Nanobody design against a single-stranded DNA-binding protein

Target, a single-stranded DNA-binding protein from the PVC group: MASFNRVILMGNLTRDPDVRATGTTGMKVARLGIAVNERRKDRNGQIQDFPVFIDVDAWDKLAELCGQYLSKGRSILVEGRLQMDTWEKDGVRHQKLKVRASTIKFLPQGDRLNGGAPRQTAAESELGAAIAAPGAPAEPLENDPDNLPF

Starting nanobody, numbered sequentially along the chain: QVKLEESGGGLVQAGGSLRLSCAASERTDDTSSMAWFRQAPGAEREFVAVIPGLGGSTYYADSVKGRFTISRDNAKVTVYLQMNNLKREDTAVYFCAVALDGGDPDRLSDYDYWGQGTQVTVSS

The predicted pose of the binder on its target:
Amino acid sequence: MASFNRVILMGNLTRDPDVRATGTTGMKVARLGIAVNERRKDRNGQIQDFPVFIDVDAWDKLAELCGQYLSKGRSILVEGRLQMDTWEKDGVRHQKLKVRASTIKFLPQGDRLNGGAPRQTAAESELGAAIAAPGAPAEPLENDPDNLPF
Amino acid sequence: QVKLEESGGGLVQAGGSLRLSCAASERTDDTSSMAWFRQAPGAEREFVAVIPGLGGSTYYADSVKGRFTISRDNAKVTVYLQMNNLKREDTAVYFCAVALDGGDPDRLSDYDYWGQGTQVTVSS
């Protein structure tokens, strides 16, 4: 039957955006790494962070905005869809999920808004100050064959 | 679901001009890119031109730069391809496509909706 593919994530950049031009058309693409944390108590009652690390691709105008206004630690709200990259290296097939962003909202730095406040769209946002994200290196996309410069 | 209908194809002499239209069944979002591809007999479908969402710049395949112009109406319901100085190698079925979230212009799988195609034949 019909399928449905939508994802909404809020998290912090684990690194500065990586913005490049594609070799075929020169269109800009930005790779973002974000961490989405869940704070939970462990067996000993200690609060621990349980992060999920997700790569996000943004294209053209959105990519330019990400490179201009985002840096490591910034908080963002992303809506998009999952996309699977597949490649082979030394006879081994690799797969990696990423998000292809539809919209990105740049969230305010250092001042958490109360619930119920509407969030601005990425195209209309003023940048807020970065909120520090849990540090983990983003995994690079290995051997994306012909279309991405990474 | 968006339906796309191409029109304006036909037979034209080399050196001539033709204007293709692609009507969408409903308005696309501001983030959507609209593009033209083409497929000659026995060949793979190839990128021709794209007009990105969010006011981005147009992009063209090297083989058509300076001869073809992509444009879009204010309501974002119709995209056009003006083809000037047509050559025999431009003979193909031309397809309109929409990518809802942008994407790599050359990657066919990044386009979400496709038209049925319109035949363009350039005679010598």

All structures and effects on binding here are computational predictions, and none was measured.

1. Introducing P52T and R107D together gave a large improvement in predicted binding. In CDR2, P52 had only rested against target D60, while threonine kept that contact and added a hydrogen bond. In CDR3, R107 had formed a salt bridge with target D85 but sat near the like charge of target K98; the aspartate made no steady contact. Binder D112 also lost its salt bridge to target R100. The new bond and relief of repulsion may each have helped, but neither change was tested alone. This mutant became the incumbent.

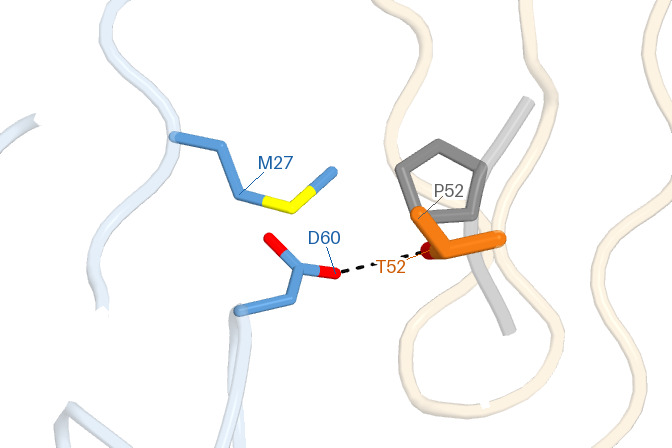
P52T, with the old side chain in gray, the new one in orange, and target M27 and D60 in blue. Each close-up shows one of several predicted models, with close polar atoms joined by dashes; the text goes by what most predictions agree on, which may be fewer bonds.

2. Y59V with D112S sharply impaired predicted binding. Valine in CDR2 still touched target T25 and M27 but lacked the tyrosine's reach and hydrogen bond to D60. Serine in CDR3 gave up the salt bridge to target R81. The pose shifted, and although binder L100 gained a backbone hydrogen bond to R81, binder D110 lost its hydrogen bonds to target Q83 and R100. Either change could have been responsible.

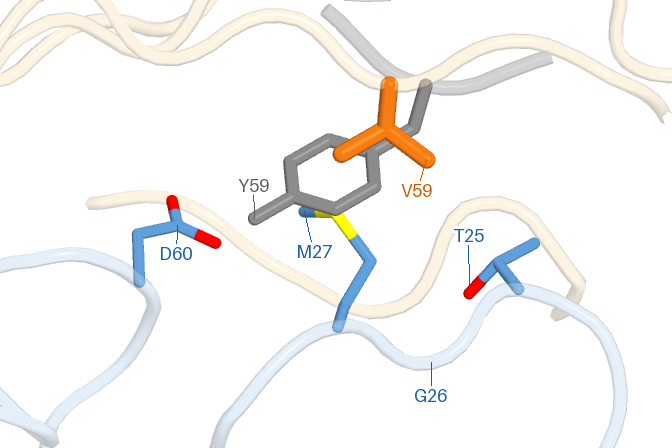
Y59V beside target T25, G26, M27 and D60.

3. With T52L and D112A, predicted binding went far down. The mutant could not be placed reliably on the target, so its contacts were unknown. Leucine and alanine lack the groups that had bonded to target D60 and R81, respectively, which suggested that polar pairing mattered at one or both sites.

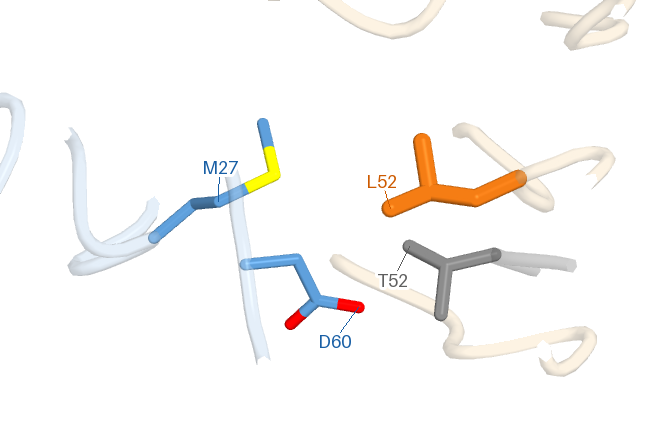
T52L beside target M27 and D60.

4. D101Q left the incumbent as the better predicted binder. This CDR3 aspartate had formed salt bridges with target R6 and R81 and a hydrogen bond with target S102. Glutamine merely lay against R81 and S102. A neutral amide was apparently a poor substitute for a negative charge beside these arginines.

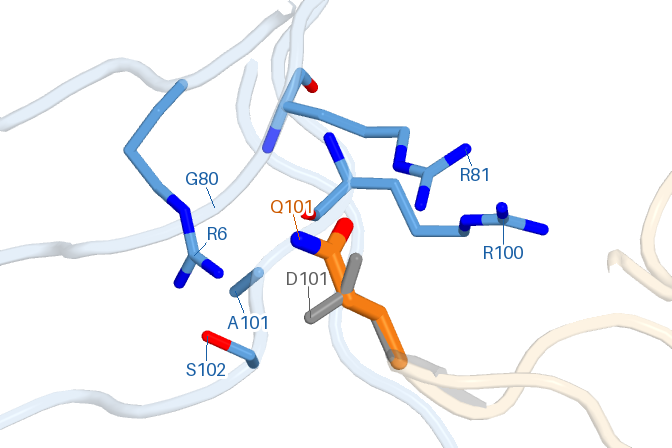
D101Q near target R6, R81, R100 and S102.

5. The effect of P105Q on modelled binding was strongly negative. The CDR3 proline had packed against target T25 and M27, and the mutant had no dependable pose. Proline offers a compact nonpolar surface and restrains the backbone, and glutamine may have cost the loop either property.

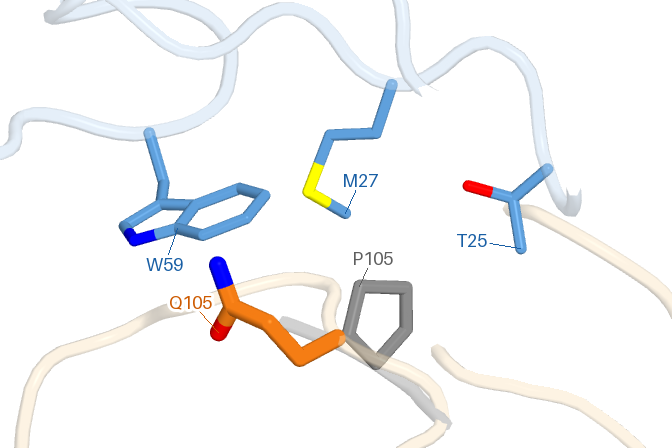
P105Q laid onto the earlier design's pose, with target T25, M27 and W59.

6. After G103Y, predicted affinity was much lower. The CDR3 glycine had only grazed target M27, W59 and R100, whereas tyrosine packed against M27. That gain did not explain the decline; the loop may have needed glycine's small size or backbone freedom.

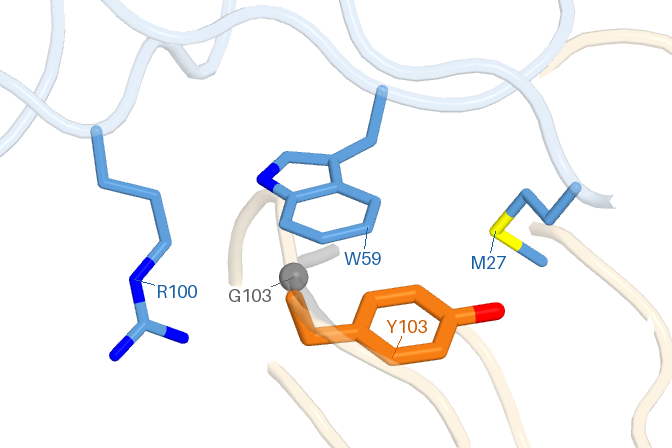
G103Y among target M27, W59 and R100.

7. Combining T52L and D104H brought a steep decline in predicted binding. The incumbent's T52 had hydrogen-bonded to target D60, and its CDR3 residue D104 had lain against target W59. No trustworthy pose emerged, and because T52L had already appeared in a much weaker mutant, the histidine's own effect remained unknown.

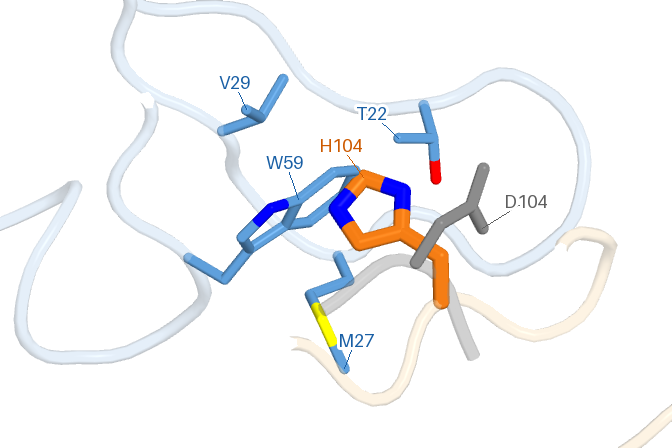
D104H laid onto the earlier design's pose, with target T22, M27, V29 and W59.

8. P105I with D112V greatly impaired modelled binding. The pair removed the proline against target T25 and M27 and the charge facing target R81, and the pose became uncertain. Keeping position 105 nonpolar was not enough in this combination, though the valine could have caused the loss.

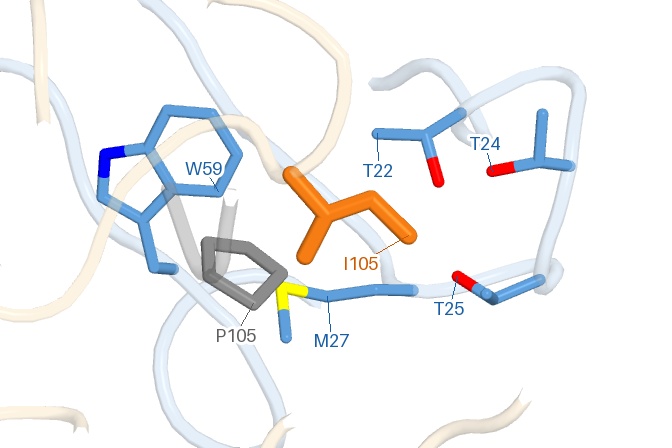
P105I near target T24, T25, M27 and W59.

9. With D106E, predicted binding went up. The CDR3 aspartate had touched and hydrogen-bonded only to target T24. Glutamate kept that bond, packed along target G23, T24 and T25, and hydrogen-bonded to the backbone of T24 and T25. Its extra methylene probably let the same acidic group reach further along this target loop. Binder P105 lost contact with T25, but the change was kept in the new incumbent.

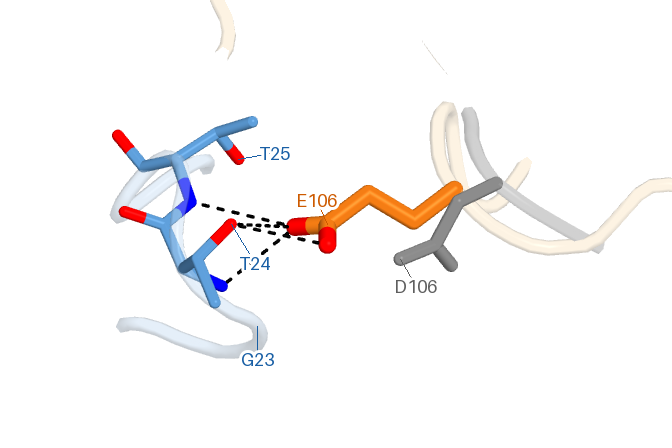
D106E beside target G23, T24 and T25.

10. Y59W left the incumbent far ahead as a predicted binder. Tryptophan retained the tyrosine's contacts with target T25, M27 and D60, including a hydrogen bond to D60, and also touched target G26. Binder S57 gained a hydrogen bond to D60 too. These contacts did not account for the loss, but the pose shifted, suggesting that the larger ring fitted only by displacing the nanobody.

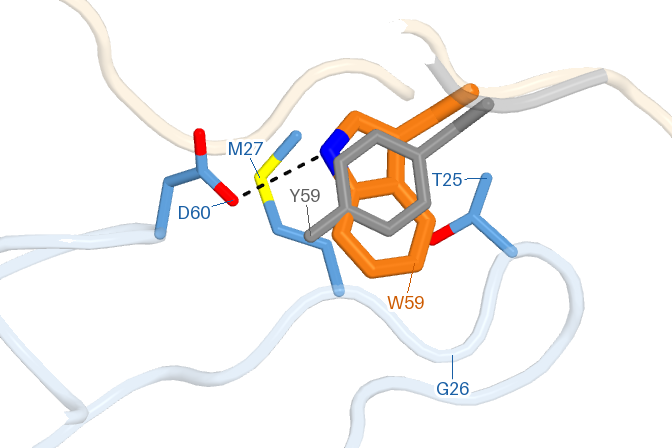
Y59W beside target T25, G26, M27 and D60.

11. The effect of S57H with G103D on predicted binding was strongly negative. S57 in CDR2 had only brushed target D60, and G103 had made glancing contact with target M27, W59 and R100. The mutant had no reliable pose. Both changes enlarged small residues, so crowding at either site was plausible.

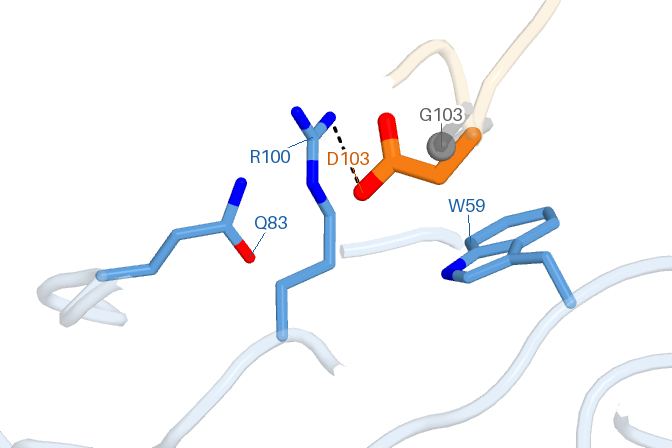
G103D near target W59, Q83 and R100.

12. After L54G and G103Y, computed affinity was much lower. Position 54 in CDR2 made no lasting target contact with either residue. The tyrosine, like the glycine before it, only skimmed target M27, W59 and R100, while binder D110 lost its packing against R100. Since G103Y had done similar harm alone, it was the likelier cause.

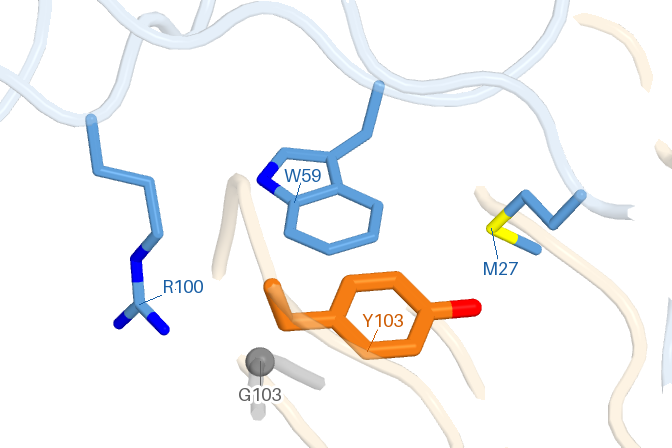
G103Y with target M27, W59 and R100.

13. Introducing T52Y produced a large decline in predicted binding, with no credible pose. Tyrosine carries a hydroxyl, as threonine does, but at the far end of a bulky ring. Together with the leucine mutants, this suggested that the site beside target D60 suited a short polar side chain.

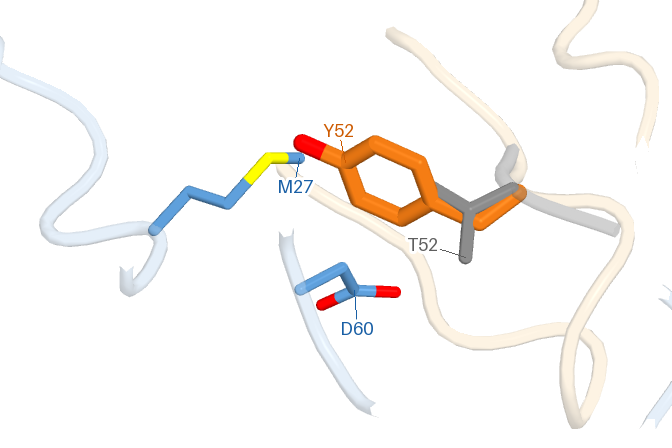
T52Y laid onto the earlier design's pose, with target M27 and D60.

14. T31L left predicted binding about where it was. This CDR1 threonine had only grazed target S102, and leucine added equally faint contacts with target T103 and A132. The position seemed too peripheral for the extra nonpolar surface to matter, and the incumbent kept T31.

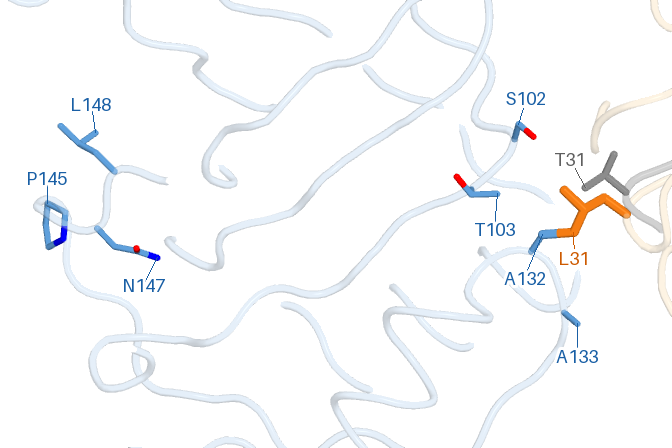
T31L near target S102, T103 and A132.

15. With S57F, predicted binding fell steeply, and the mutant could not be positioned with confidence. The serine had hardly touched target D60, yet this single change showed that the position was sensitive. As with histidine earlier, a ring may have been too large for this edge of the interface.

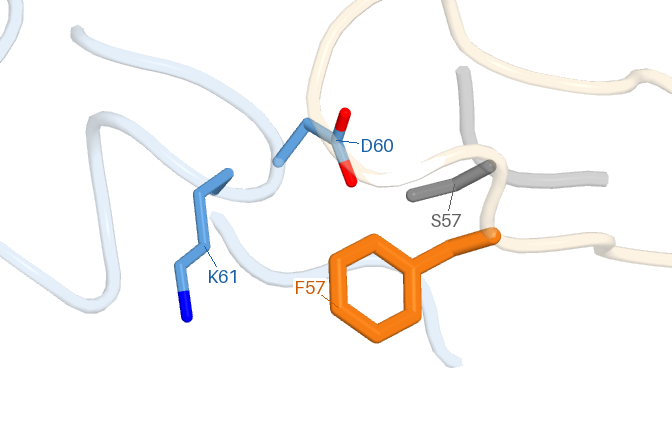
S57F near target D60 and K61.

16. With G102R, the incumbent was outperformed as a predicted binder. The CDR3 glycine had made only slight contact with target R100, whereas the arginine formed a backbone hydrogen bond with it. No salt bridge appeared, so the benefit may have come from a better-set loop rather than the added charge. This mutant became the incumbent.

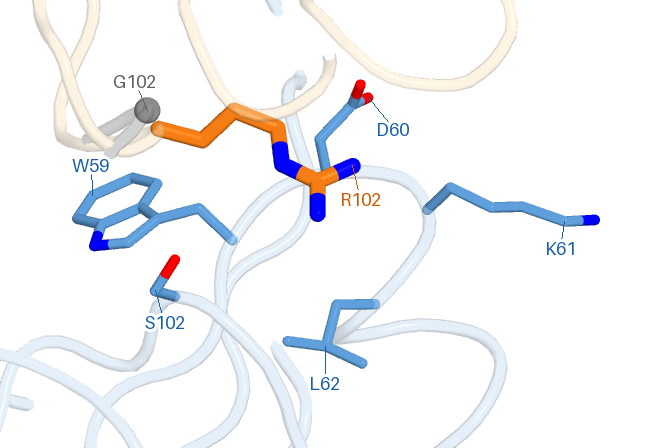
G102R with target W59, D60, K61, L62 and S102.

17. The effect of P105H with D112N on predicted binding was strongly negative. The proline had packed against target M27 and W59; histidine kept M27 and hydrogen-bonded to target T25 but lost W59. Asparagine lost the salt bridge to target R81. Binder E106 gained contact with target G23, but binder D110 lost its hydrogen bonds to target Q83 and R100. The same loss had accompanied D112S, hinting that D112 helped hold this end of CDR3 in place.

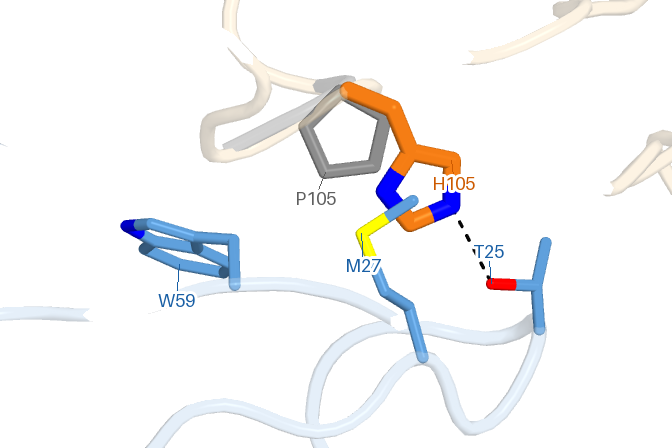
P105H beside target T25, M27 and W59.

The best design was mutant 16, carrying P52T, G102R, D106E and R107D. It had a confidently modelled interface and was predicted to bind far better than the start.

Final sequence: QVKLEESGGGLVQAGGSLRLSCAASERTDDTSSMAWFRQAPGAEREFVAVITGLGGSTYYADSVKGRFTISRDNAKVTVYLQMNNLKREDTAVYFCAVALDRGDPEDLSDYDYWGQGTQVTVSS

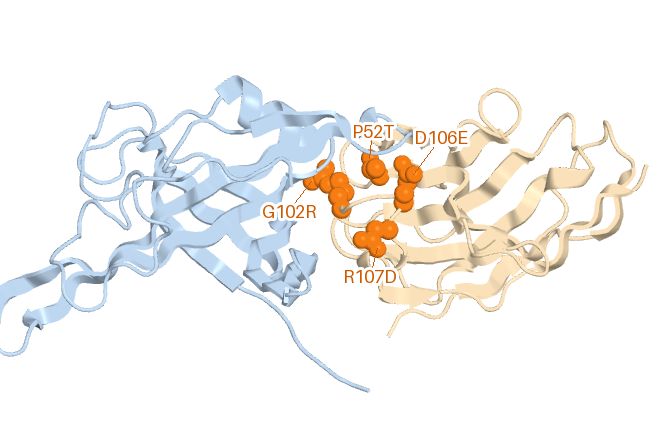
The final complex, with the target in pale blue, the binder in pale orange, and side chains that differ from the start as orange spheres.

Overall, the predictions favored acidic CDR3 residues against the target's arginines: D101 facing R6 and R81, D110 facing R100 and Q83, and D112 facing R81. Only D101 was tested alone, but every mutant that neutralized D112 also fared badly. Target D60 was best served by a short hydroxyl side chain at binder position 52 and tyrosine at 59. The target's T24 and T25, with binder framework F47 resting on the latter, favored glutamate's reach at 106. Target M27 and W59 were best met by proline at 105, with D104 also lying against W59. Arginine was preferred to glycine at 102, and aspartate at 107 was supported only alongside P52T.

The predictions argued against bulky side chains at binder positions 52 and 57, tryptophan at 59, and replacing G103 or P105. Added contacts were a poor guide by themselves, since Y59W and G103Y each gained packing while losing much predicted affinity.